# Nanobody Notebook: Mutations Against a DUF3263 Domain Protein

The target is the DUF3263 domain-containing protein from Kocuria, and the binder is a nanobody of 114 residues.

Target sequence: MSAPTTTAHHGALRFGLPPDEAFPAELRALSMTELQVLHSRMCRQLDQEYLTAPYGPHPCTTGRLQDVLGELDAREGA

Starting binder sequence: DVQLQESGGGLVQAGGSLRLSCAASGSISKFSYLGWWRQAPGKEREFVARIINEDDTLLADSVKGRFTISIDSAENTLALQMNRLKPEDTAVYYCFAIGRADYWGQGTQVTVSS

The two are predicted to dock like this:
């Protein structure tokens, strides 16, 4: 079995969630803490895309944030 | 659907101040990521500022210390306070919000004369 702890990417701090990184298939399966962390990662990814992309953020990133906001709304009744 | 409308633009002398407002037709609290971008003639769009959940702000380095972004829940508006304006701040300013979809306003012109 491979040793994931030897991967350079595993040891680096990650604030965003780039479009080519996996996104959870079932948001309803996440704990509230996990969902809030995911929301934060999507917001950080939007920051990077707005700051660096002349054409605005990747549609995948905005769509993922929309999905996370939808799940948060469903749990809070707001 | 949600509509965004900017106001508060105009002509101002360098060193002056303007306050931009962005009114939303729905509750602005349904958006968690809101902000402003701007575009001067012949230039690419430039991020200005954004606010997350009414209290987590980020401003572009070019405006940090001079601009402030906020949400006025009572007025249901997103605001951009612009102080110590410079001619290079001249642009059309657009508010944006991310919720069910991506929403942009129509823009408001800010012109800063020397």
């Amino acid at each position: 079995m491979s040793a994931p702890t030897t991967t350079a990417h595993h040891g680096a701090l990650r604030f965003g969630l780039p479009p080519d990184e996996a996104f959870p298939a079932e948001l309803r399966a996440l704990s509230m803490t996990e969902l809030q962390v995911l929301h934060s990662r999507m917001c950080r990814q939007l920051d990077q895309e707005y700051l660096t992309a002349p054409y605005g953020p990747h549609p995948c990133t905005t769509g993922r944030l929309q999905d996370v906001l939808g799940e948060l709304d469903a749990r809070e009744g707001a | 659907d949600v509509q965004l409308q900017e106001s508060g633009g105009g002509l101002v002398q360098a060193g002056g101040s303007l306050r931009l407002s962005c009114a939303a037709s729905g509750s602005i609290s349904k958006f968690s990521y809101l902000g402003w971008w701007r575009q001067a003639p012949g230039k690419e769009r430039e991020f200005v500022a954004r606010i997350i959940n009414e209290d987590d702000t980020l401003l572009a380095d070019s405006v940090k210390g001079r601009f402030t972004i906020s949400i006025d829940s009572a007025e249901n508006t997103l605001a951009l306070q612009m102080n110590r304006l410079k001619p290079e701040d001249t642009a059309v300013y657009y508010c944006f919000a991310i919720g069910r979809a991506d929403y942009w306003g129509q823009g408001t012109q800010v012109t800063v004369s020397s």

All structures here are computed models, and whether a change helps or hurts binding is likewise a computed prediction that no experiment has checked. Binder residues are numbered sequentially along the chain shown, not by an antibody scheme.

## Trial 1: R50F

If we introduce R50F, what we should see is much looser predicted binding. R50 sits in CDR2 of the binder, where it forms a salt bridge with target D47 while lying close to the like-charged target R44. With F50 the model no longer settles on a reliable placement. The likely reason is charge: phenylalanine cannot pair with an aspartate. The parent sequence stays as it was.

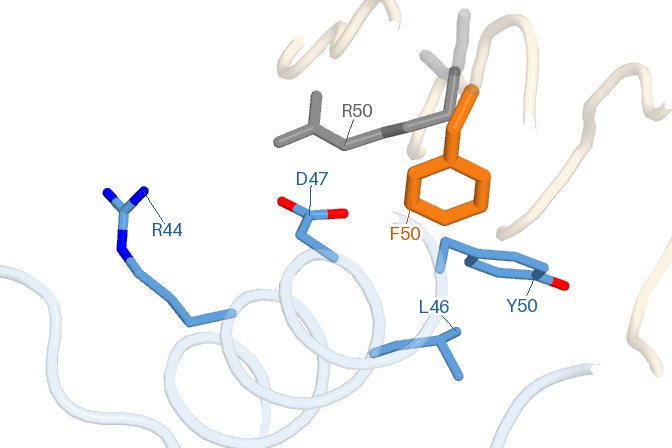
Close-up of R50F, with the old side chain in gray, the new one in orange and target residues R44, L46, D47 and Y50 in blue. These views use one predicted model apiece and draw its polar contacts as dashes; the description keeps to bonds found in a majority of the models.

## Trial 2: R50D + I98G + D102Q

Mutant R50D + I98G + D102Q; the predicted target binding is severely diminished. In the parent, R50 pairs with target D47. Two CDR3 residues work further along: I98 packs against L46 and L65, and D102 hydrogen-bonds to T62 and Q66 while also resting against T62. None of these contacts can be relied on in the variant, whose pose is uncertain. D50 would set a negative charge near D47, a plausible source of trouble, but the three mutations came together and the loss cannot be divided among them. The parent sequence is kept.

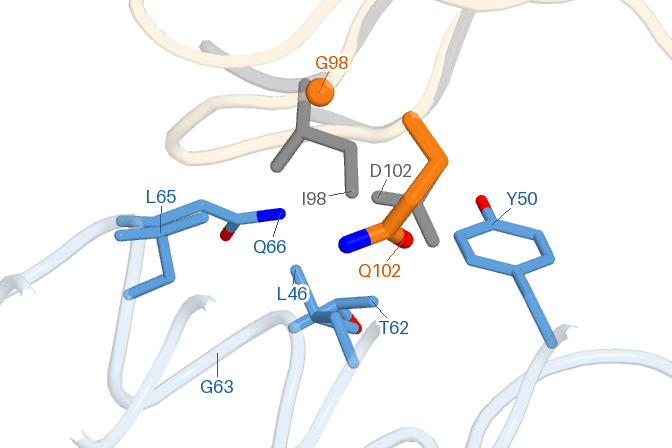
Close-up of I98G and D102Q laid onto the earlier design's pose, with target residues L46, Y50, T62, G63, L65 and Q66.

## Trial 3: D56W

Binding to the target is what is examined for the D56W variant, and the predicted result is a large loss relative to the parent sequence. D56, in CDR2, forms a salt bridge with target R44. Tryptophan is bulky and uncharged, so it cannot replace that pairing, which probably contributes to the loss. The model finds no dependable pose for the variant, and the parent sequence carries on.

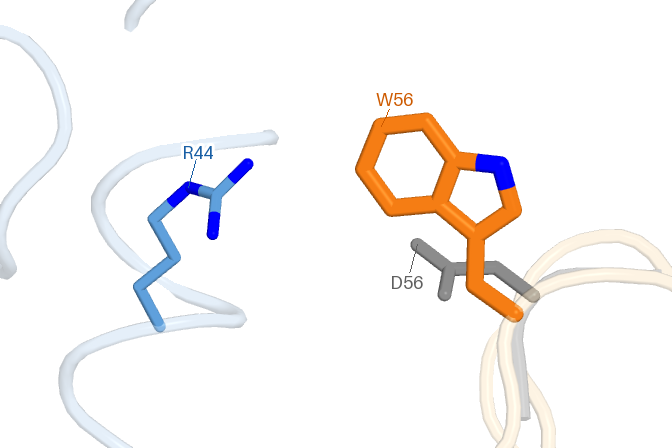
Close-up of D56W, with target residue R44.

## Trial 4: R100P

R100P in the binder, when compared with the parent sequence, produces roughly equivalent predicted binding. R100 lies in CDR3 and only grazes target Q66; P100 does the same. With so little contact at stake, a near-neutral result is unsurprising, even for a change that removes a charge and stiffens the backbone. The mutation is not carried forward.

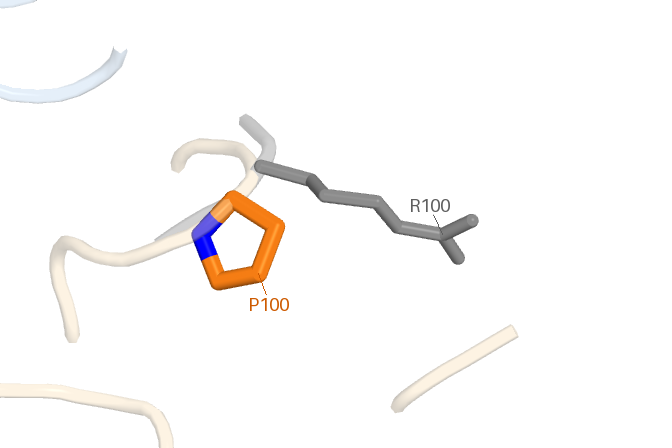
Close-up of R100P, where no target residue is close enough to be drawn.

## Trial 5: F96I

If we introduce F96I, what we should see is far looser predicted binding. F96, in CDR3, packs against target Y50. Isoleucine is also greasy but has no aromatic ring to set against the tyrosine, which may be why the modelled pose becomes unreliable. The parent sequence is unchanged.

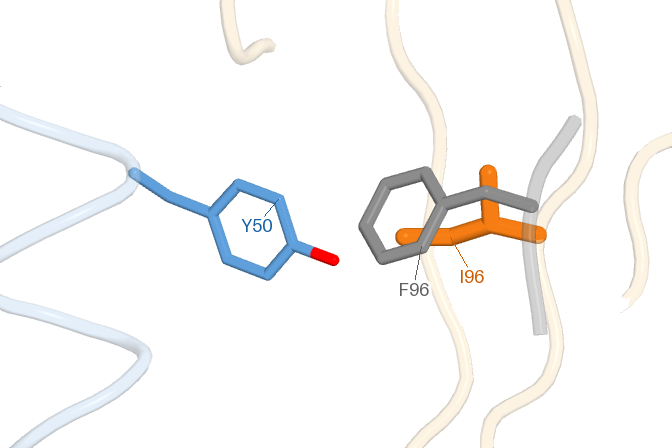
Close-up of F96I, with target residue Y50.

## Trial 6: Y33E

Mutant Y33E; the predicted target binding is strongly diminished. Y33 is a busy CDR1 residue. It packs against target C43, L46 and Y50, and its side chain hydrogen-bonds to both the side chain and the backbone of D47. Glutamate would bring a negative charge to this partly greasy patch beside an aspartate, so repulsion is a reasonable inference. No trustworthy pose emerges, and the parent sequence is retained.

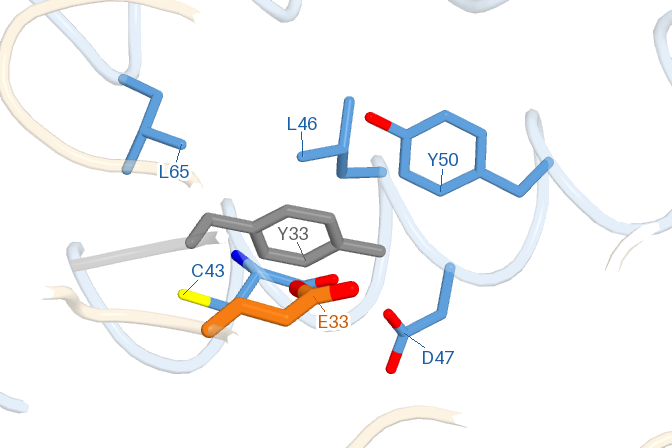
Close-up of Y33E, with target residues C43, L46, D47, Y50 and L65.

## Trial 7: S32E + L58Y + F96L

Binding to the target is what is examined for the S32E + L58Y + F96L variant, and the predicted result is a large loss against the parent sequence. In the parent, S32 of CDR1 hydrogen-bonds to target H39, L58 of CDR2 packs on D47, and F96 of CDR3 packs on Y50. The variant has no settled pose in which to trace these contacts. F96L again removes the ring facing Y50, a possible factor, though nothing here separates it from the other two mutations. The parent sequence stands.

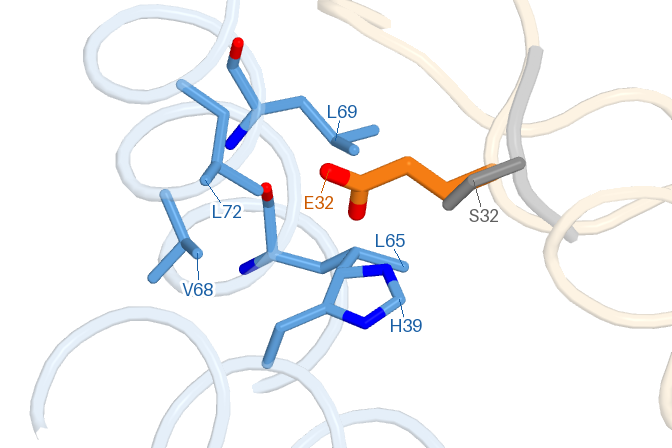
Close-up of S32E laid onto the earlier design's pose, with target residues H39, L65, V68, L69 and L72.

## Trial 8: F96Y

F96Y in the binder, when compared with the parent sequence, produces looser predicted binding. Here the pose survives. Y96 still packs on target Y50, and binder W37 joins it there. Elsewhere, Y33 loses its hydrogen bond to the D47 backbone, and D102 loses both its bond to T62 and its packing there. The added hydroxyl may disturb the fit around it, since keeping the ring and its packing is not enough. The parent sequence remains.

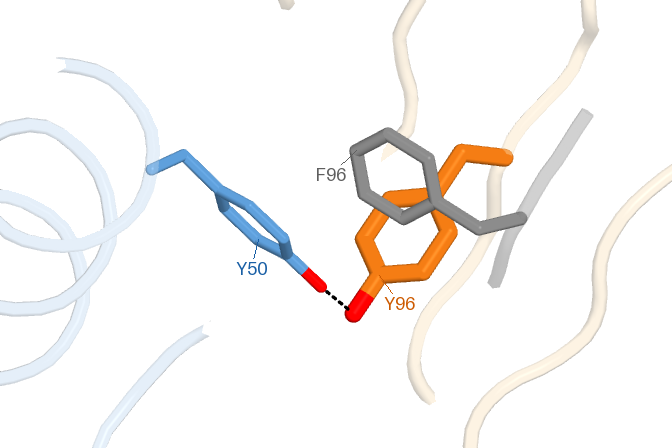
Close-up of F96Y, with target residue Y50.

## Trial 9: F31L + Y33M + L34M

If we introduce F31L + Y33M + L34M, what we should see is looser predicted binding. Positions 31 and 34 in CDR1 have no steady target contact before or after. M33 keeps packing on target C43 and Y50 but loses L46 and both hydrogen bonds to D47, which methionine's side chain is poorly suited to replace. D102 also loses its contacts with T62, and I98 its packing on L46. New packing by K30 on D73, S32 on L69 and W37 on Y50 does not make up the difference. The three mutations cannot be judged separately, and the parent sequence is kept.

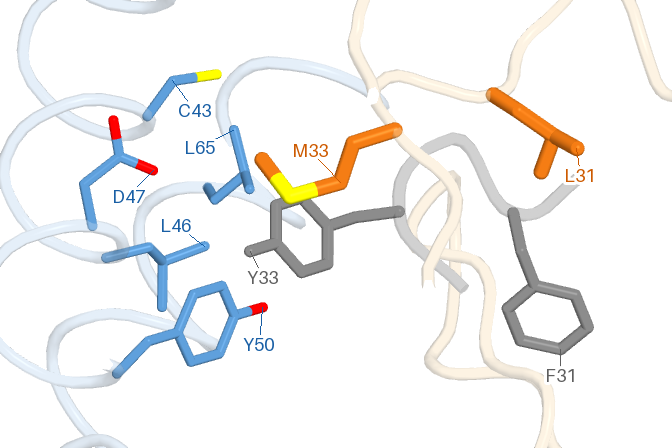
Close-up of F31L and Y33M, with target residues C43, L46, D47, Y50 and L65.

## Trial 10: I52V

Mutant I52V; the predicted target binding is largely preserved. I52, in CDR2, packs on target C43, and V52 does too. Valine is a slightly smaller side chain of the same branched, greasy kind, which fits the small effect. The mutation is not carried forward.

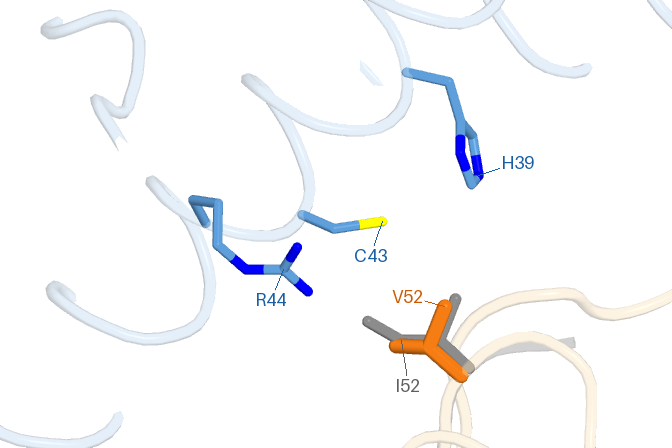
Close-up of I52V, with target residues H39, C43 and R44.

## Trial 11: Y33Q + R50S + F96L

Binding to the target is what is examined for the Y33Q + R50S + F96L variant, and the predicted result is a large loss relative to the parent sequence. The mutations alter three neighboring contacts at once: Y33 with target C43, L46, D47 and Y50; R50 with D47; and F96 with Y50. Serine has no charge to offer D47, which probably matters, but the share due to each mutation is unknown. The modelled pose is not dependable, and the parent sequence continues.

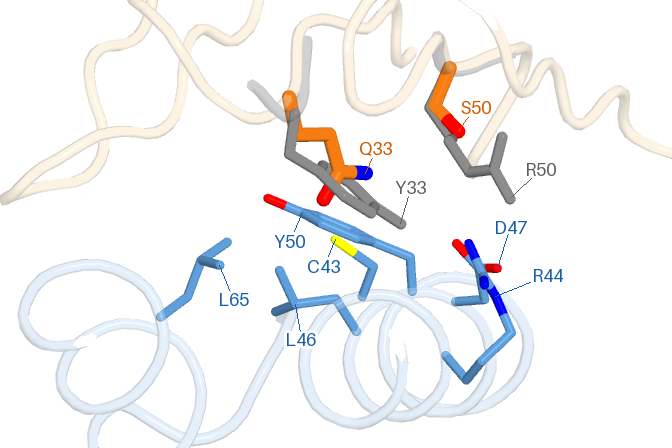
Close-up of Y33Q and R50S laid onto the earlier design's pose, with target residues C43, R44, L46, D47, Y50 and L65.

## Trial 12: R50Y + I52M + N53A

R50Y + I52M + N53A in the binder, when compared with the parent sequence, produces much looser predicted binding. All three residues are in CDR2. R50 holds the salt bridge to target D47, I52 packs on C43, and N53 makes only slight contact with H39. Tyrosine cannot supply arginine's positive charge, a likely part of the problem, though the trial does not isolate it. The pose is again unreliable, and the parent sequence is unchanged.

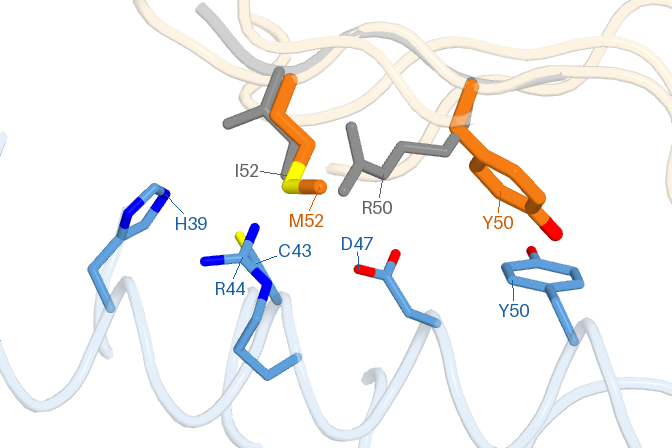
Close-up of R50Y and I52M laid onto the earlier design's pose, with target residues H39, C43, R44, D47 and Y50.

## Trial 13: S32K

If we introduce S32K, what we should see is looser predicted binding. S32 is a small CDR1 residue that hydrogen-bonds to target H39. Lysine is much longer and positively charged, so it may not fit the space that serine fills. The model gives no firm pose, which leaves that reading tentative. The parent sequence is retained.

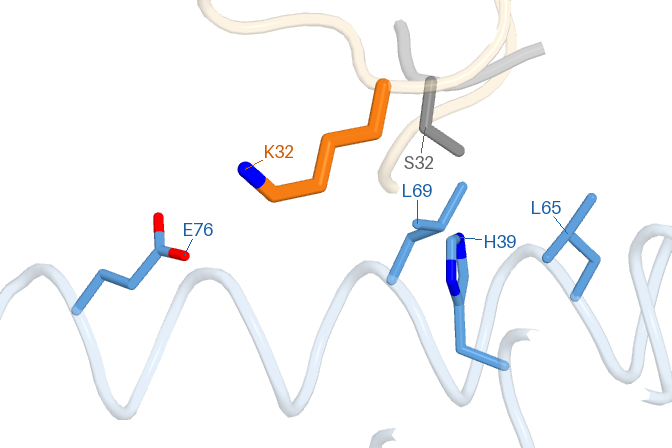
Close-up of S32K, with target residues H39, L65, L69 and E76.

## Trial 14: N53W

Mutant N53W; the predicted target binding is greatly enhanced. N53, in CDR2, barely reaches target H39, whereas W53 packs on both H39 and L69. S32 now packs on H39 as well, and I98 on T62. D102 gives up its contacts with T62 and Q66, yet the prediction still improves strongly. The broad aromatic surface of tryptophan, filling a place where asparagine did little, is the probable reason. N53W joins the parent sequence.

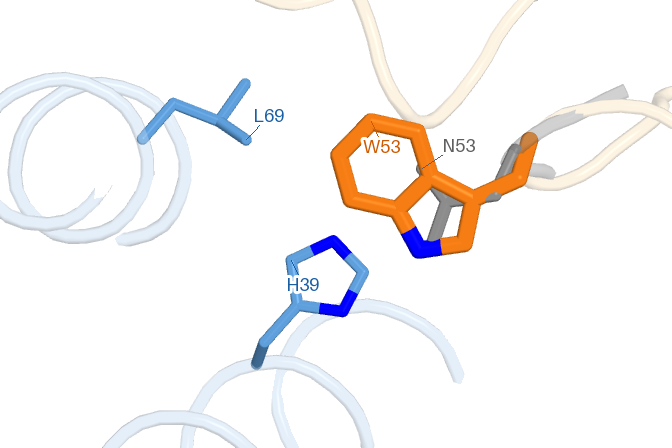
Close-up of N53W, with target residues H39 and L69.

## Trial 15: F31W + S32Y + R100A

Binding to the target is what is examined for the F31W + S32Y + R100A variant, and the predicted result is a gain over the parent sequence. F31 had no steady contact. W31 packs on target Q36, H39 and L72, its side chain hydrogen-bonds to E76, and its backbone bonds to H39. S32 gives up its contacts with H39, while Y32 packs on L69 and D73 and hydrogen-bonds to D73. A100, like R100, makes only marginal contact.

Elsewhere, Y33 gains packing on L65 and D102 recovers its bond to Q66. Y33 loses its bond to the D47 backbone, E44 its packing on P54, and W53 its packing on H39. The added aromatic surface in CDR1 plausibly helps, but the mutations are not separated. All three enter the parent sequence.

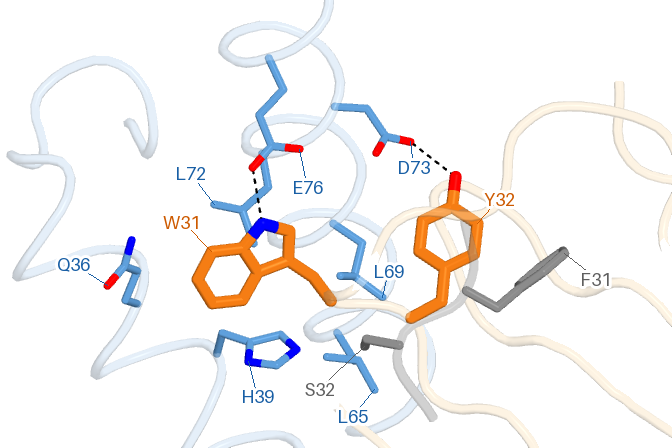
Close-up of F31W and S32Y, with target residues Q36, H39, L65, L69, L72, D73 and E76.

## Trial 16: Y32I

Y32I in the binder, when compared with the parent sequence, produces looser predicted binding. Y32 packs on target L69 and D73 and hydrogen-bonds to D73; I32 only brushes L69. Binder S29 picks up a bond to D73, evidently without full compensation. Isoleucine has neither a ring nor a polar group, which likely explains the loss. Y32 stays in the parent sequence.

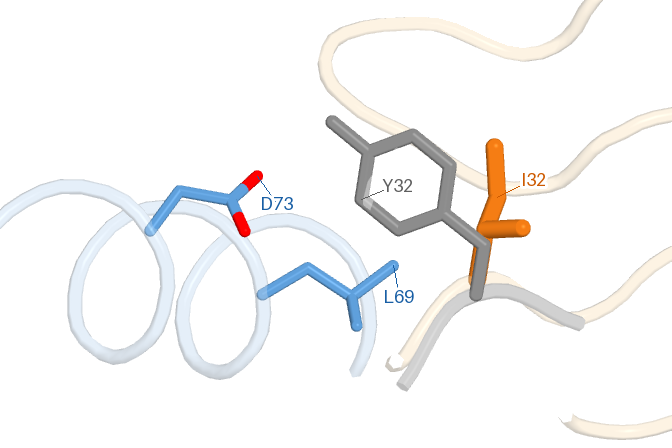
Close-up of Y32I, with target residues L69 and D73.

## Trial 17: Y33V

If we introduce Y33V, what we should see is nearly steady predicted binding. Y33 packs on target C43, L46, Y50 and L65 and hydrogen-bonds to D47, while V33 keeps only the packing on L46. R50 adds packing on Y50. The contacts do not really explain why so much can go at so little cost. The mutation is not carried forward.

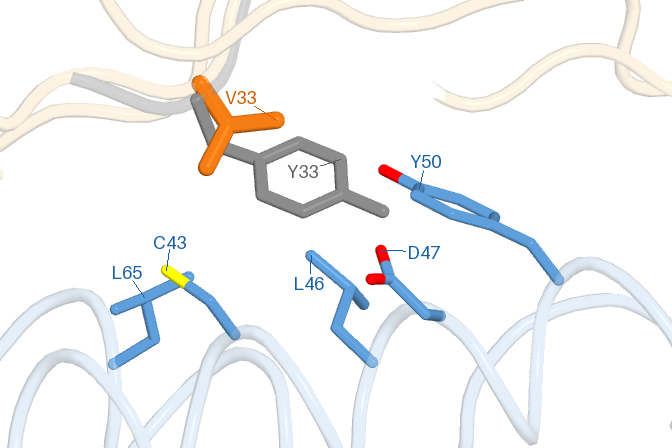
Close-up of Y33V, with target residues C43, L46, D47, Y50 and L65.

## Trial 18: F96R

Mutant F96R; the predicted target binding is enhanced. F96 packs on target Y50, and R96 hydrogen-bonds to it instead. Other contacts disappear: Y33 with Y50, F47 with L51, and D102 with Q66. Arginine's ability to bond with the tyrosine may help, but the contact changes alone do not fully account for the gain. F96R joins the parent sequence.

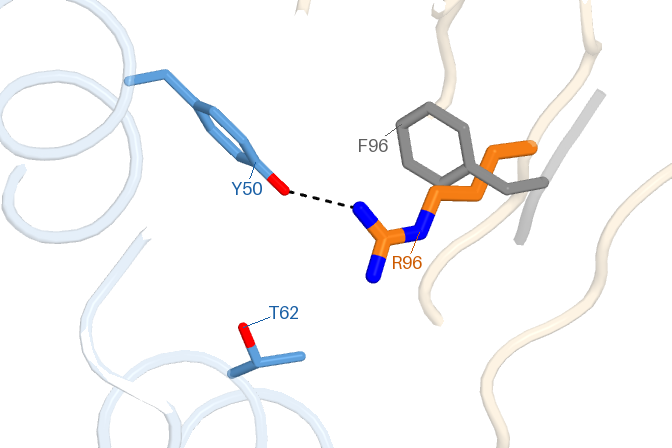
Close-up of F96R, with target residues Y50 and T62.

## Trial 19: Y33P

Binding to the target is what is examined for the Y33P variant, and the predicted result is a large loss relative to the parent sequence. Y33 packs on target C43, L46 and L65 and hydrogen-bonds to D47; P33 only skims C43. R96 also loses its bond to Y50, despite new packing by F47 on L51 and I98 on Y50. Proline's rigid ring may distort the CDR1 loop, which would fit a loss that valine did not cause. The parent sequence is kept.

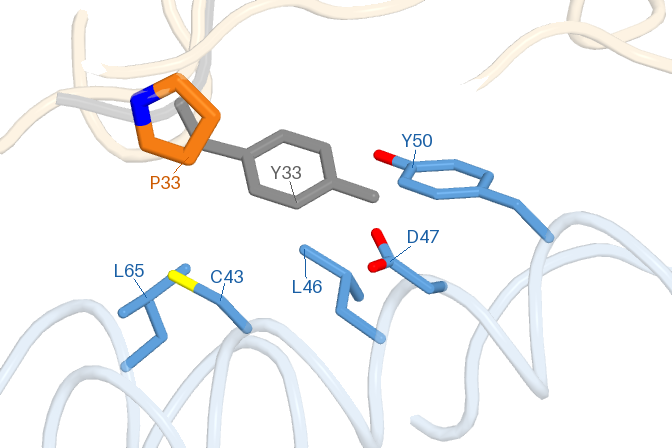
Close-up of Y33P, with target residues C43, L46, D47, Y50 and L65.

## The Resulting Binder

The best-predicted design carries F31W, S32Y, N53W, F96R and R100A, and its predicted binding is far stronger than that of the starting sequence.

Final binder sequence: DVQLQESGGGLVQAGGSLRLSCAASGSISKWYYLGWWRQAPGKEREFVARIIWEDDTLLADSVKGRFTISIDSAENTLALQMNRLKPEDTAVYYCRAIGAADYWGQGTQVTVSS

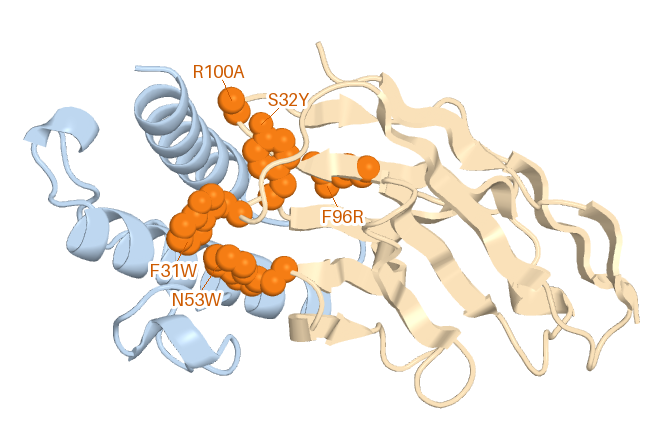
The whole final complex, with the target in pale blue, the binder in pale orange and the side chains that differ from the start as orange spheres.

## What This Target Wants From a Binder

The predictions favor matching charges at the center of a mostly helical surface. Binder position 50 should stay basic to pair with target D47: R50F alone brings a large predicted loss, and every combination that replaces R50 also fares badly. Position 56 appears to need an acid facing R44, though tryptophan is the only replacement tried.

Around that center, the predictions favor broad aromatic side chains. Tryptophan at 53, packing on L69 and initially H39, has the clearest support because it was tested alone. Tryptophan at 31 and tyrosine at 32 arrived together with R100A, so their separate shares are unknown, but Y32I supports keeping a tyrosine that reaches L69 and D73. A lysine at 32 is best avoided.

Position 96 faces Y50 and is particular. Arginine is favored in the later design, while isoleucine and tyrosine both lose ground in the starting one. Position 33 tolerates valine in the later design, so tyrosine's contacts there are not strictly required, but glutamate and proline should be avoided. Position 52 suits a compact, branched, greasy residue against C43. Position 100 touches little and accepts proline, so it offers little to build on.